Interviewer: The target is a YCII-related domain-containing protein from Devosiaceae: MKFLTMVKTLNPEVARQPPQALMQAIVQLGMEAGARMTETGGMSLAGTVSTRQGQLLTDGPFAEAKEMVGGYAIYELDSDAEIVRWTERFVELHRKHWPEWDGEVTILHLQQFNMAG

The starting binder is a nanobody: EVQLVESGGGLVQPGRSLTLSCAASGFTLDKYSMGWYRQAPGKQRELVAAILSGLIADADSVKGRFTISRDNAKNSIYLQMNSLRPEDTALYYCAAGPSKDTEKPYWGQGTQVTVSS

Co-folded model of the target and the binder:
């Protein structure tokens, strides 16, 4: 099963920079996940393309120098229980090393459509 | 057979530089989380630097002095160690995180770095 996690800071005016101890613990957790974490990185807004009442609206693209909006990871795991456990460990490291951080991790299933059968 | 072979350790004077190499065989390291760890006498093994897919991180104790890099064509990772100090004396290990198929992490046998006048 493939999952996407997205990290969001809810209090960025208070929690501006992650402590180094947190970053080191997150790296160690990533080493422990190993090949089960197939991709990870930061996210920054590149732009939006939308339609409203039949009108095409394009905003951007924005320069990559804009602020990062969060981090992401892609996992290949055997169950929902596994991704919840990995994500709880990730959030617990924030509680331990960065107690002023208010945040959430969104967990999404990445499902392959099999239209042939 | 999966193998990690470290090289480049030795005796160096304080303030000098040393480059460690880790050659992987039996797998393609570009899909693995890779790291350098060290263990000094009487101390626990600690993470020095890691590459987690698109993320590079280092430990506070070596901040700004050590740099991890990866060469996928040579299936190798490196640790550039600058401004070496006596407290950097340790056995240095290359590690690959576990695979998706629940294999255990892979460790090299280590290469000794001794910083002494």
């Amino acid at each position: 099963m493939k999952f996407l996690t997205m990290v969001k800071t809810l209090n960025p005016e208070v929690a501006r920079q992650p402590p180094q101890a947190l970053m080191q613990a997150i790296v160690q957790l990533g080493m422990e996940a190993g090949a089960r974490m197939t991709e990870t990185g930061g996210m920054s807004l590149a732009g939006t393309v939308s339609t409203r009442q039949g009108q095409l609206l394009t905003d951007g693209p924005f320069a990559e120098a804009k602020e990062m909006v969060g981090g992401y990871a892609i996992y290949e795991l055997d169950s929902d229980a596994e991704i919840v456990r990995w994500t709880e460990r990730f959030v617990e490291l924030h509680r331990k090393h960065w107690p002023e951080w208010d945040g959430e991790v969104t967990i999404l299933h990445l499902q392959q459509f099999n239209m042939a059968g | 057979e999966v193998q990690l072979v470290e090289s480049g350790g030795g005796l160096v004077q304080p303030g000098r530089s040393l480059t460690l190499s880790c050659a992987a065989s039996g797998f393609t390291l570009d899909k693995y989380s890779m790291g350098w760890y060290r263990q000094a006498p009487g101390k626990q093994r600690e993470l020095v630097a890691a590459i987690l897919s698109g993320l590079i991180a280092d430990a506070d104790s070596v901040k700004g002095r050590f740099t991890i890099s990866r060469d996928n064509a040579k299936n190798s990772i490196y640790l550039q160690m600058n401004s070496l100090r006596p407290e950097d004396t340790a056995l240095y290990y290359c590690a690959a995180g576990p695979s998706k198929d629940t294999e255990k992490p892979y460790w090299g046998q280590g290469t000794q770095v001794t910083v002494s006048s």

Designer: All structures and outcomes here are computed, with a score of the predicted interface deciding each comparison in place of a measurement.

Interviewer: Numbering sequentially along each chain, what do the binder replacements D58Q and S99F do?

Designer: They are predicted to be harmful. D58 in CDR2 only grazes target Q20 and Q24, as S99 in CDR3 does target A35 and R36. The candidate has no reliable pose, and those faint contacts don't explain why.

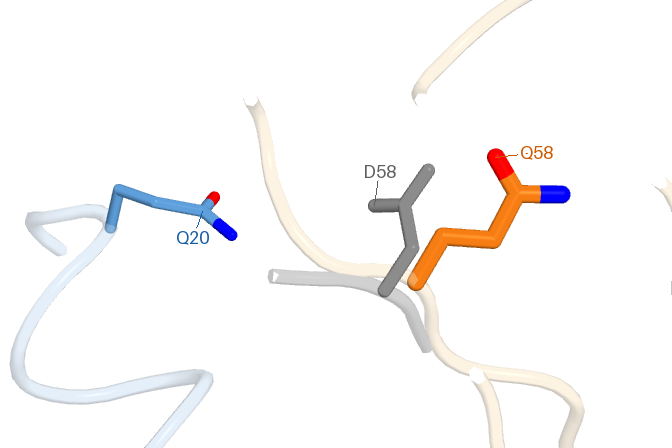
D58Q near target Q20, with the old side chain gray, the new one orange and the target blue. In every panel, a dashed line is a polar contact in that particular model; some don't hold up in repeat predictions, and the text doesn't count them.

Interviewer: What about L52M, S53G and G97D?

Designer: That candidate is far inferior by the score. In CDR2, L52 rests on target V27, G30 and M31, and S53 on target E39, while G97 in CDR3 skims target M31 and G34. No dependable pose emerges. Aspartate may suit that nonpolar patch poorly, but its effect isn't isolated.

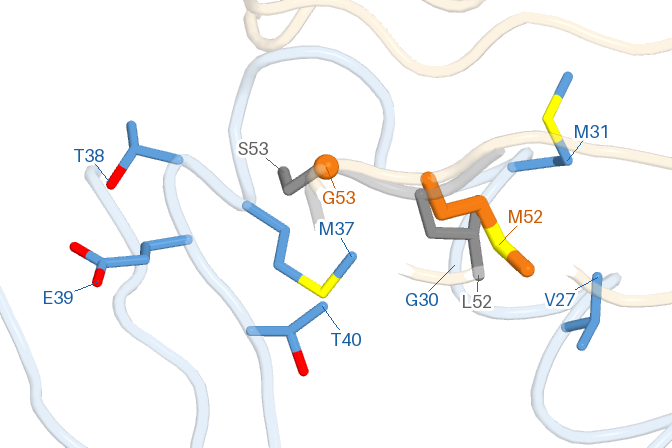
L52M and S53G laid onto the incumbent's pose, near target V27, M31 and E39.

Interviewer: And D58E with G97L?

Designer: The pair is predicted to diminish binding sharply. Both original residues touch the target only lightly, yet the candidate cannot be placed with confidence. Perhaps a side chain at 97 lacks room beside target M31 and G34.

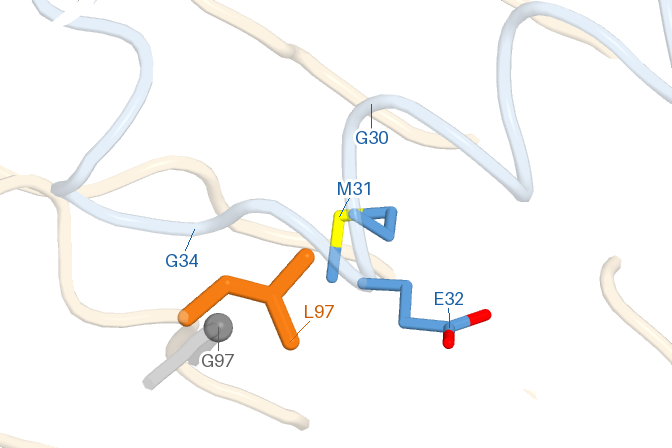
G97L laid onto the incumbent's pose, near target M31 and G34.

Interviewer: How does L52F fare alone?

Designer: It is predicted to be very damaging. Leucine fits against target V27, G30 and M31, whereas phenylalanine yields no trustworthy pose. Both are hydrophobic, so I infer that the large, rigid ring fits badly.

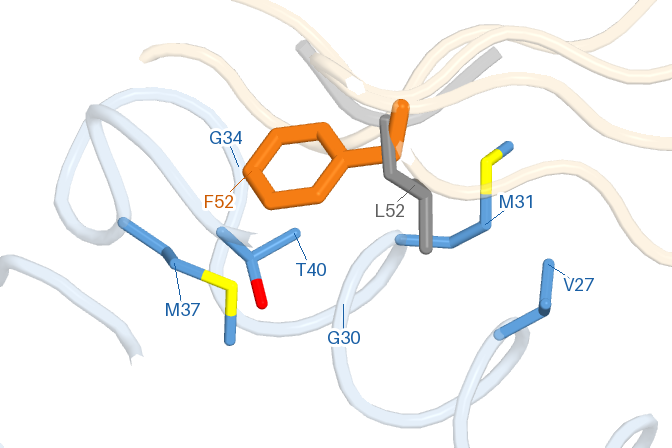
L52F beside target V27, G30 and M31.

Interviewer: What happens with S53D, L55F and G97D?

Designer: They are predicted to be severely harmful. Binder S53 and L55 lie against target E39 and T40, respectively, and the new arrangement is uncertain. Aspartate at 53 could repel E39, though the ring at 55 or the loss of glycine 97 could matter as much.

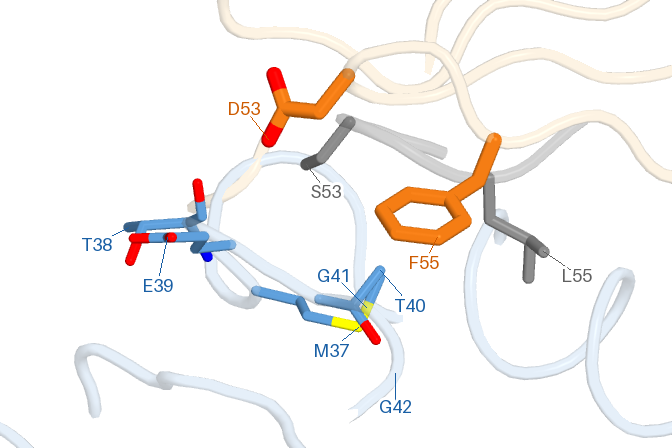
S53D and L55F laid onto the incumbent's pose, near target E39 and T40.

Interviewer: And M34T with S99T?

Designer: By the score, this is inferior. Binder M34 in CDR1 brushes target M31, S99 is similarly marginal, and no convincing pose results. M34 usually points into a nanobody's core, so threonine might unsettle the loop's support.

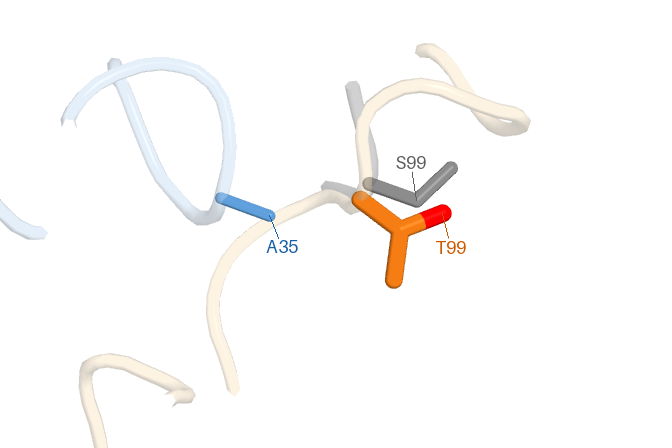
S99T beside target A35.

Interviewer: What of D58N, P98Y and S99L?

Designer: Together they are predicted to diminish binding greatly. Binder P98 sits against target E32 and G34 and forms a backbone hydrogen bond with target A35. With no reliable pose, I can only suggest that two bulkier neighbours disrupt this close approach of CDR3.

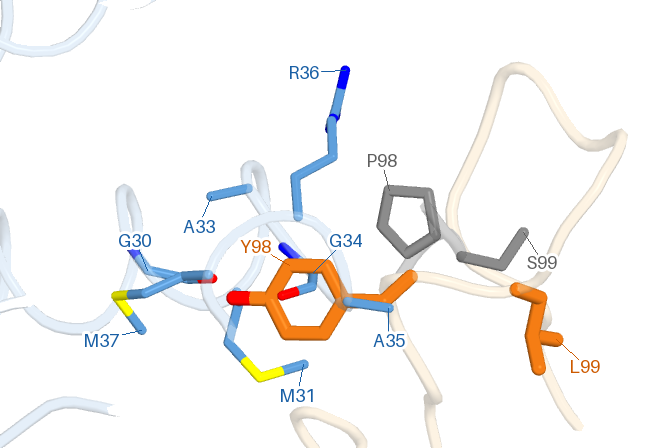
P98Y and S99L laid onto the incumbent's pose, near target G34, A35 and R36.

Interviewer: How about G35Y, A59I and P98L?

Designer: These are predicted to be highly damaging. Binder G35 and A59 just reach target M31 and Q24, respectively, and P98 makes that backbone bond. All three grow, so crowding is plausible, but the pose is too uncertain to tell.

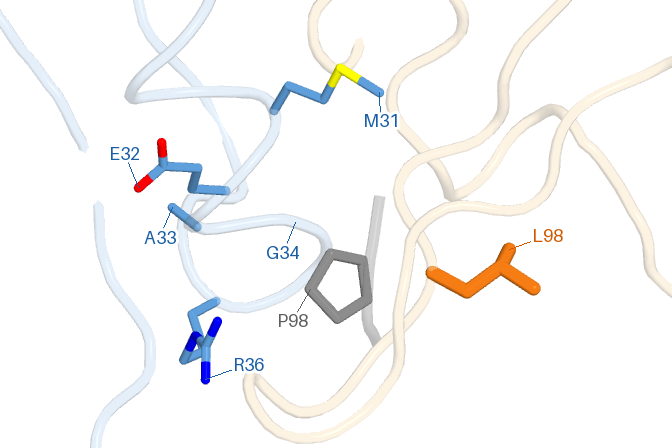
P98L near target M31, E32 and G34.

Interviewer: And L52I with D58N?

Designer: They are predicted to be tolerated, about level with the starting design, which remains the incumbent. Isoleucine keeps leucine's contacts with target V27, G30 and M31, while N58 makes no lasting contact. Position 52 seems to accept a branched aliphatic side chain of the same size.

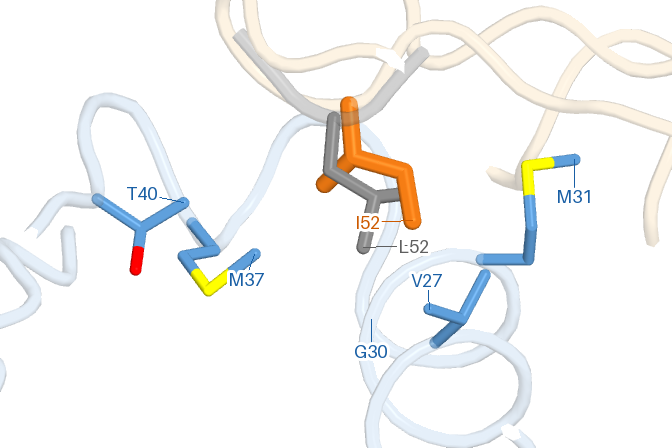
L52I beside target V27, G30 and M31.

Interviewer: What does S53A do?

Designer: It is predicted to boost binding, and this candidate becomes the incumbent. Alanine keeps the contact with target E39 and adds target T38. Serine's hydroxyl has no hydrogen bond to the target, so a plain methyl group may be easier to bury here.

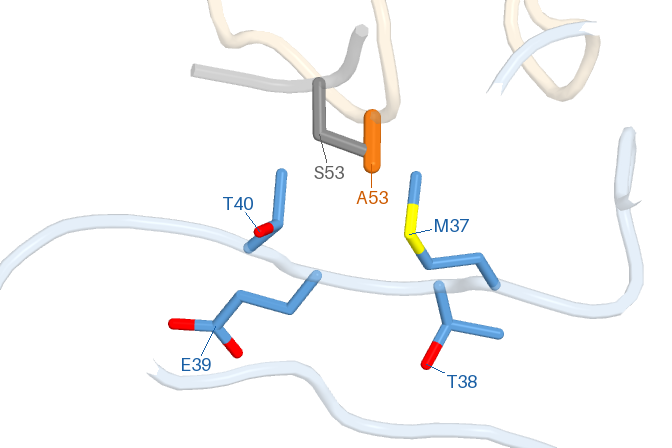
S53A beside target T38 and E39.

Interviewer: On that background, what about A59T, T102S and P105L?

Designer: The candidate is superior by the score, and all three carry forward. In CDR2, T59 turns a glancing touch on target Q24 into packing. Two CDR3 positions without steady contacts now engage: S102 makes a backbone hydrogen bond to target R36, and L105 lies against target M31 and E32, a natural place for leucine given the nonpolar methionine. Binder K100 also gains packing on target A35 and a backbone hydrogen bond to R36, and recovers the starting design's salt bridge with target E76. No single replacement can take the credit.

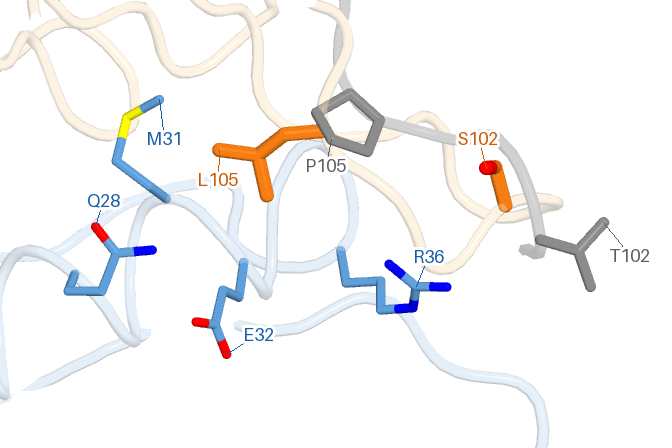
P105L and T102S near target M31, E32 and R36.

Interviewer: How do P98E and K100E compare?

Designer: They are predicted to be very harmful. E98 loses the backbone bond to target A35, and E100 loses both the hydrogen bond to target R36 and the salt bridge with target E76, whose charge it now shares. Framework Y37 also lets go of target Q28. A new salt bridge from binder E103 to target R85 apparently cannot compensate.

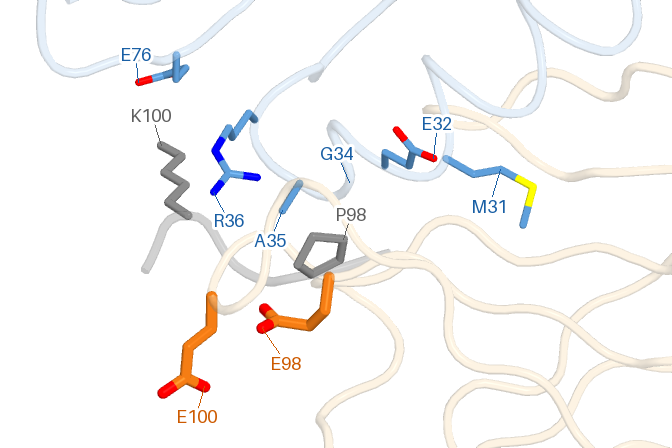
P98E and K100E near target A35, R36 and E76.

Interviewer: And S33N, K100Y and L105E?

Designer: The score makes this far inferior to the incumbent. N33 in CDR1 gains hydrogen bonds to the backbone of target G30 and G34, and binder E103 pairs with target R36. But Y100 retains only target A35, giving up R36 and E76, and E105 loses leucine's packing. Those losses probably outweigh the new polar contacts.

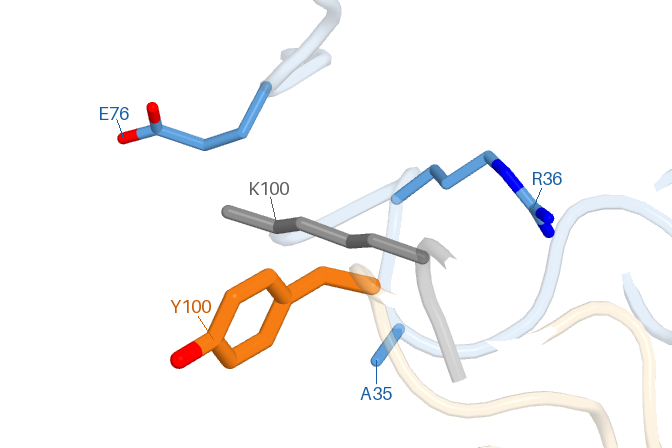
K100Y near target A35, R36 and E76.

Interviewer: What comes of P98G with D101N?

Designer: The pair is predicted to be advantageous and joins the incumbent. G98 gives up proline's packing but forms backbone hydrogen bonds with both target M31 and A35. Glycine has the amide hydrogen that proline lacks, and its flexibility may let the loop settle closer. N101 only grazes target R36, though its contribution can't be separated.

Elsewhere, binder Y32 gains contact with target A35, and S99 a backbone hydrogen bond to R36. Against that, binder A50 and K100 lose packing on target M31 and R36, respectively, and binder E103 nears the like-charged target E32.

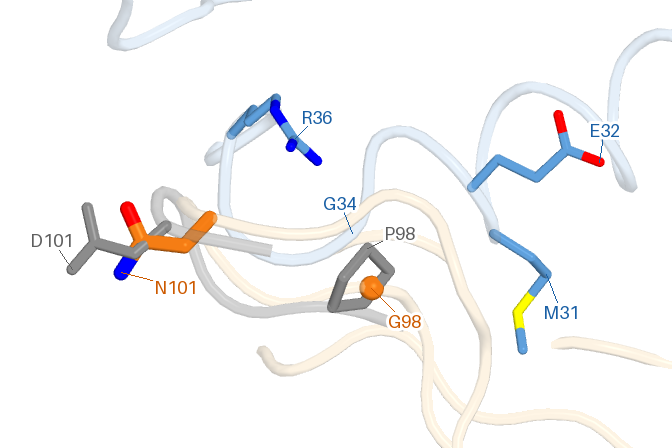
P98G and D101N near target M31, E32, G34 and R36.

Interviewer: What about S33A with G98E?

Designer: They are predicted to diminish binding substantially. Binder A33 sits more snugly on target M31 and G34 than serine does, but E98 loses both backbone bonds, and K100 its salt bridge with target E76. Glutamate at 98 again coincides with lost backbone bonding, which suggests a poor fit, although it never appears alone.

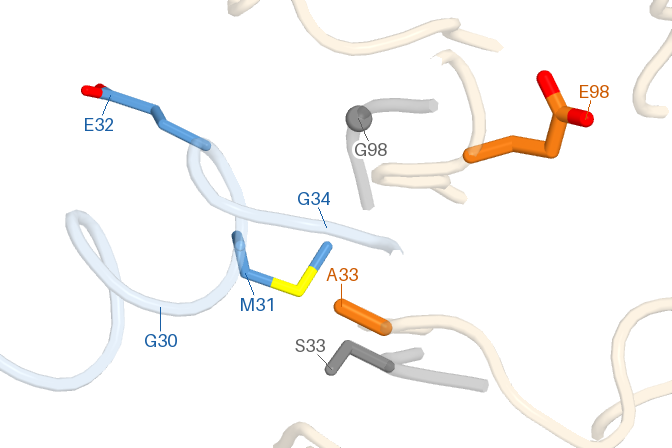
G98E and S33A near target M31, E32 and G34.

Interviewer: And G97L by itself?

Designer: It is predicted to be strongly damaging. Glycine hardly contacts target M31 and G34, yet leucine leaves no credible pose. This time the replacement is isolated, and I infer that the loop needs glycine's small size or its backbone freedom.

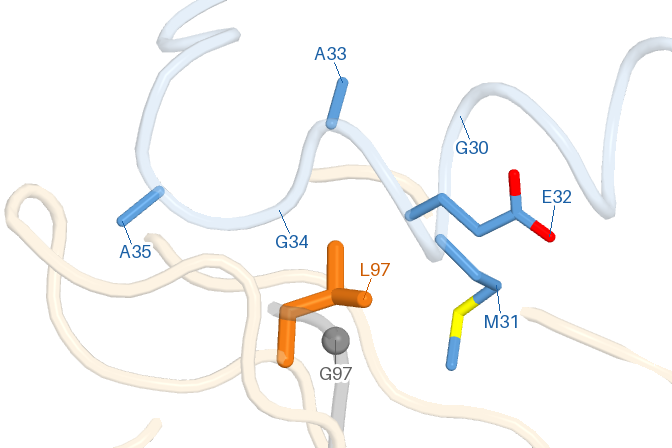
G97L laid onto the incumbent's pose, near target M31 and G34.

Interviewer: Which design is best overall?

Designer: The incumbent, carrying S53A, A59T, P98G, D101N, T102S and P105L. It is far superior to the start by the score, with a moderately confident predicted interface: EVQLVESGGGLVQPGRSLTLSCAASGFTLDKYSMGWYRQAPGKQRELVAAILAGLIADTDSVKGRFTISRDNAKNSIYLQMNSLRPEDTALYYCAAGGSKNSEKLYWGQGTQVTVSS

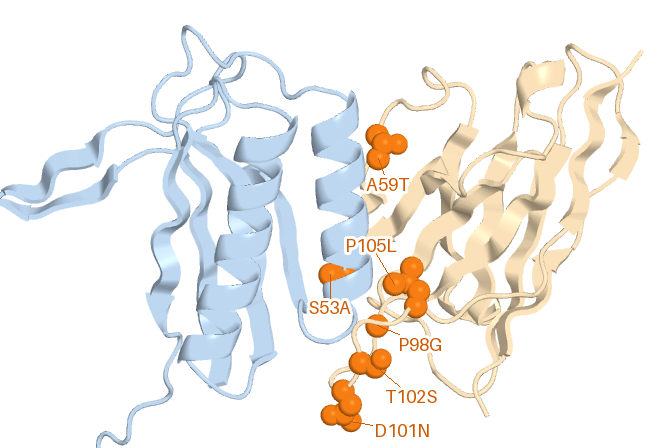
The final complex, with the target pale blue, the binder pale orange and side chains that differ from the start as orange spheres.

Interviewer: So what does this target want from a binder?

Designer: The predictions favor compact packing around the target helix bearing V27 and M31. On the binder, that means leucine or isoleucine at 52, supported by L47, A57, T59 and L105, with Y37 hydrogen bonding to target Q28. A small nonpolar alanine at 53 suits the target strand at T38 and E39.

They also favor a CDR3 whose backbone lies close to the target loop at A35 and R36, with glycines at 97 and 98 and hydrogen bonds from G98, S99, K100 and S102. Complementary charges flank it: binder K100 with target E76, and binder E103 with target R85 and R89.

They disfavor phenylalanine at 52 and leucine at 97 most clearly. On the weaker evidence of combined replacements, they also argue against bulky or acidic residues at 98, losing the lysine at 100, and glutamate at 105.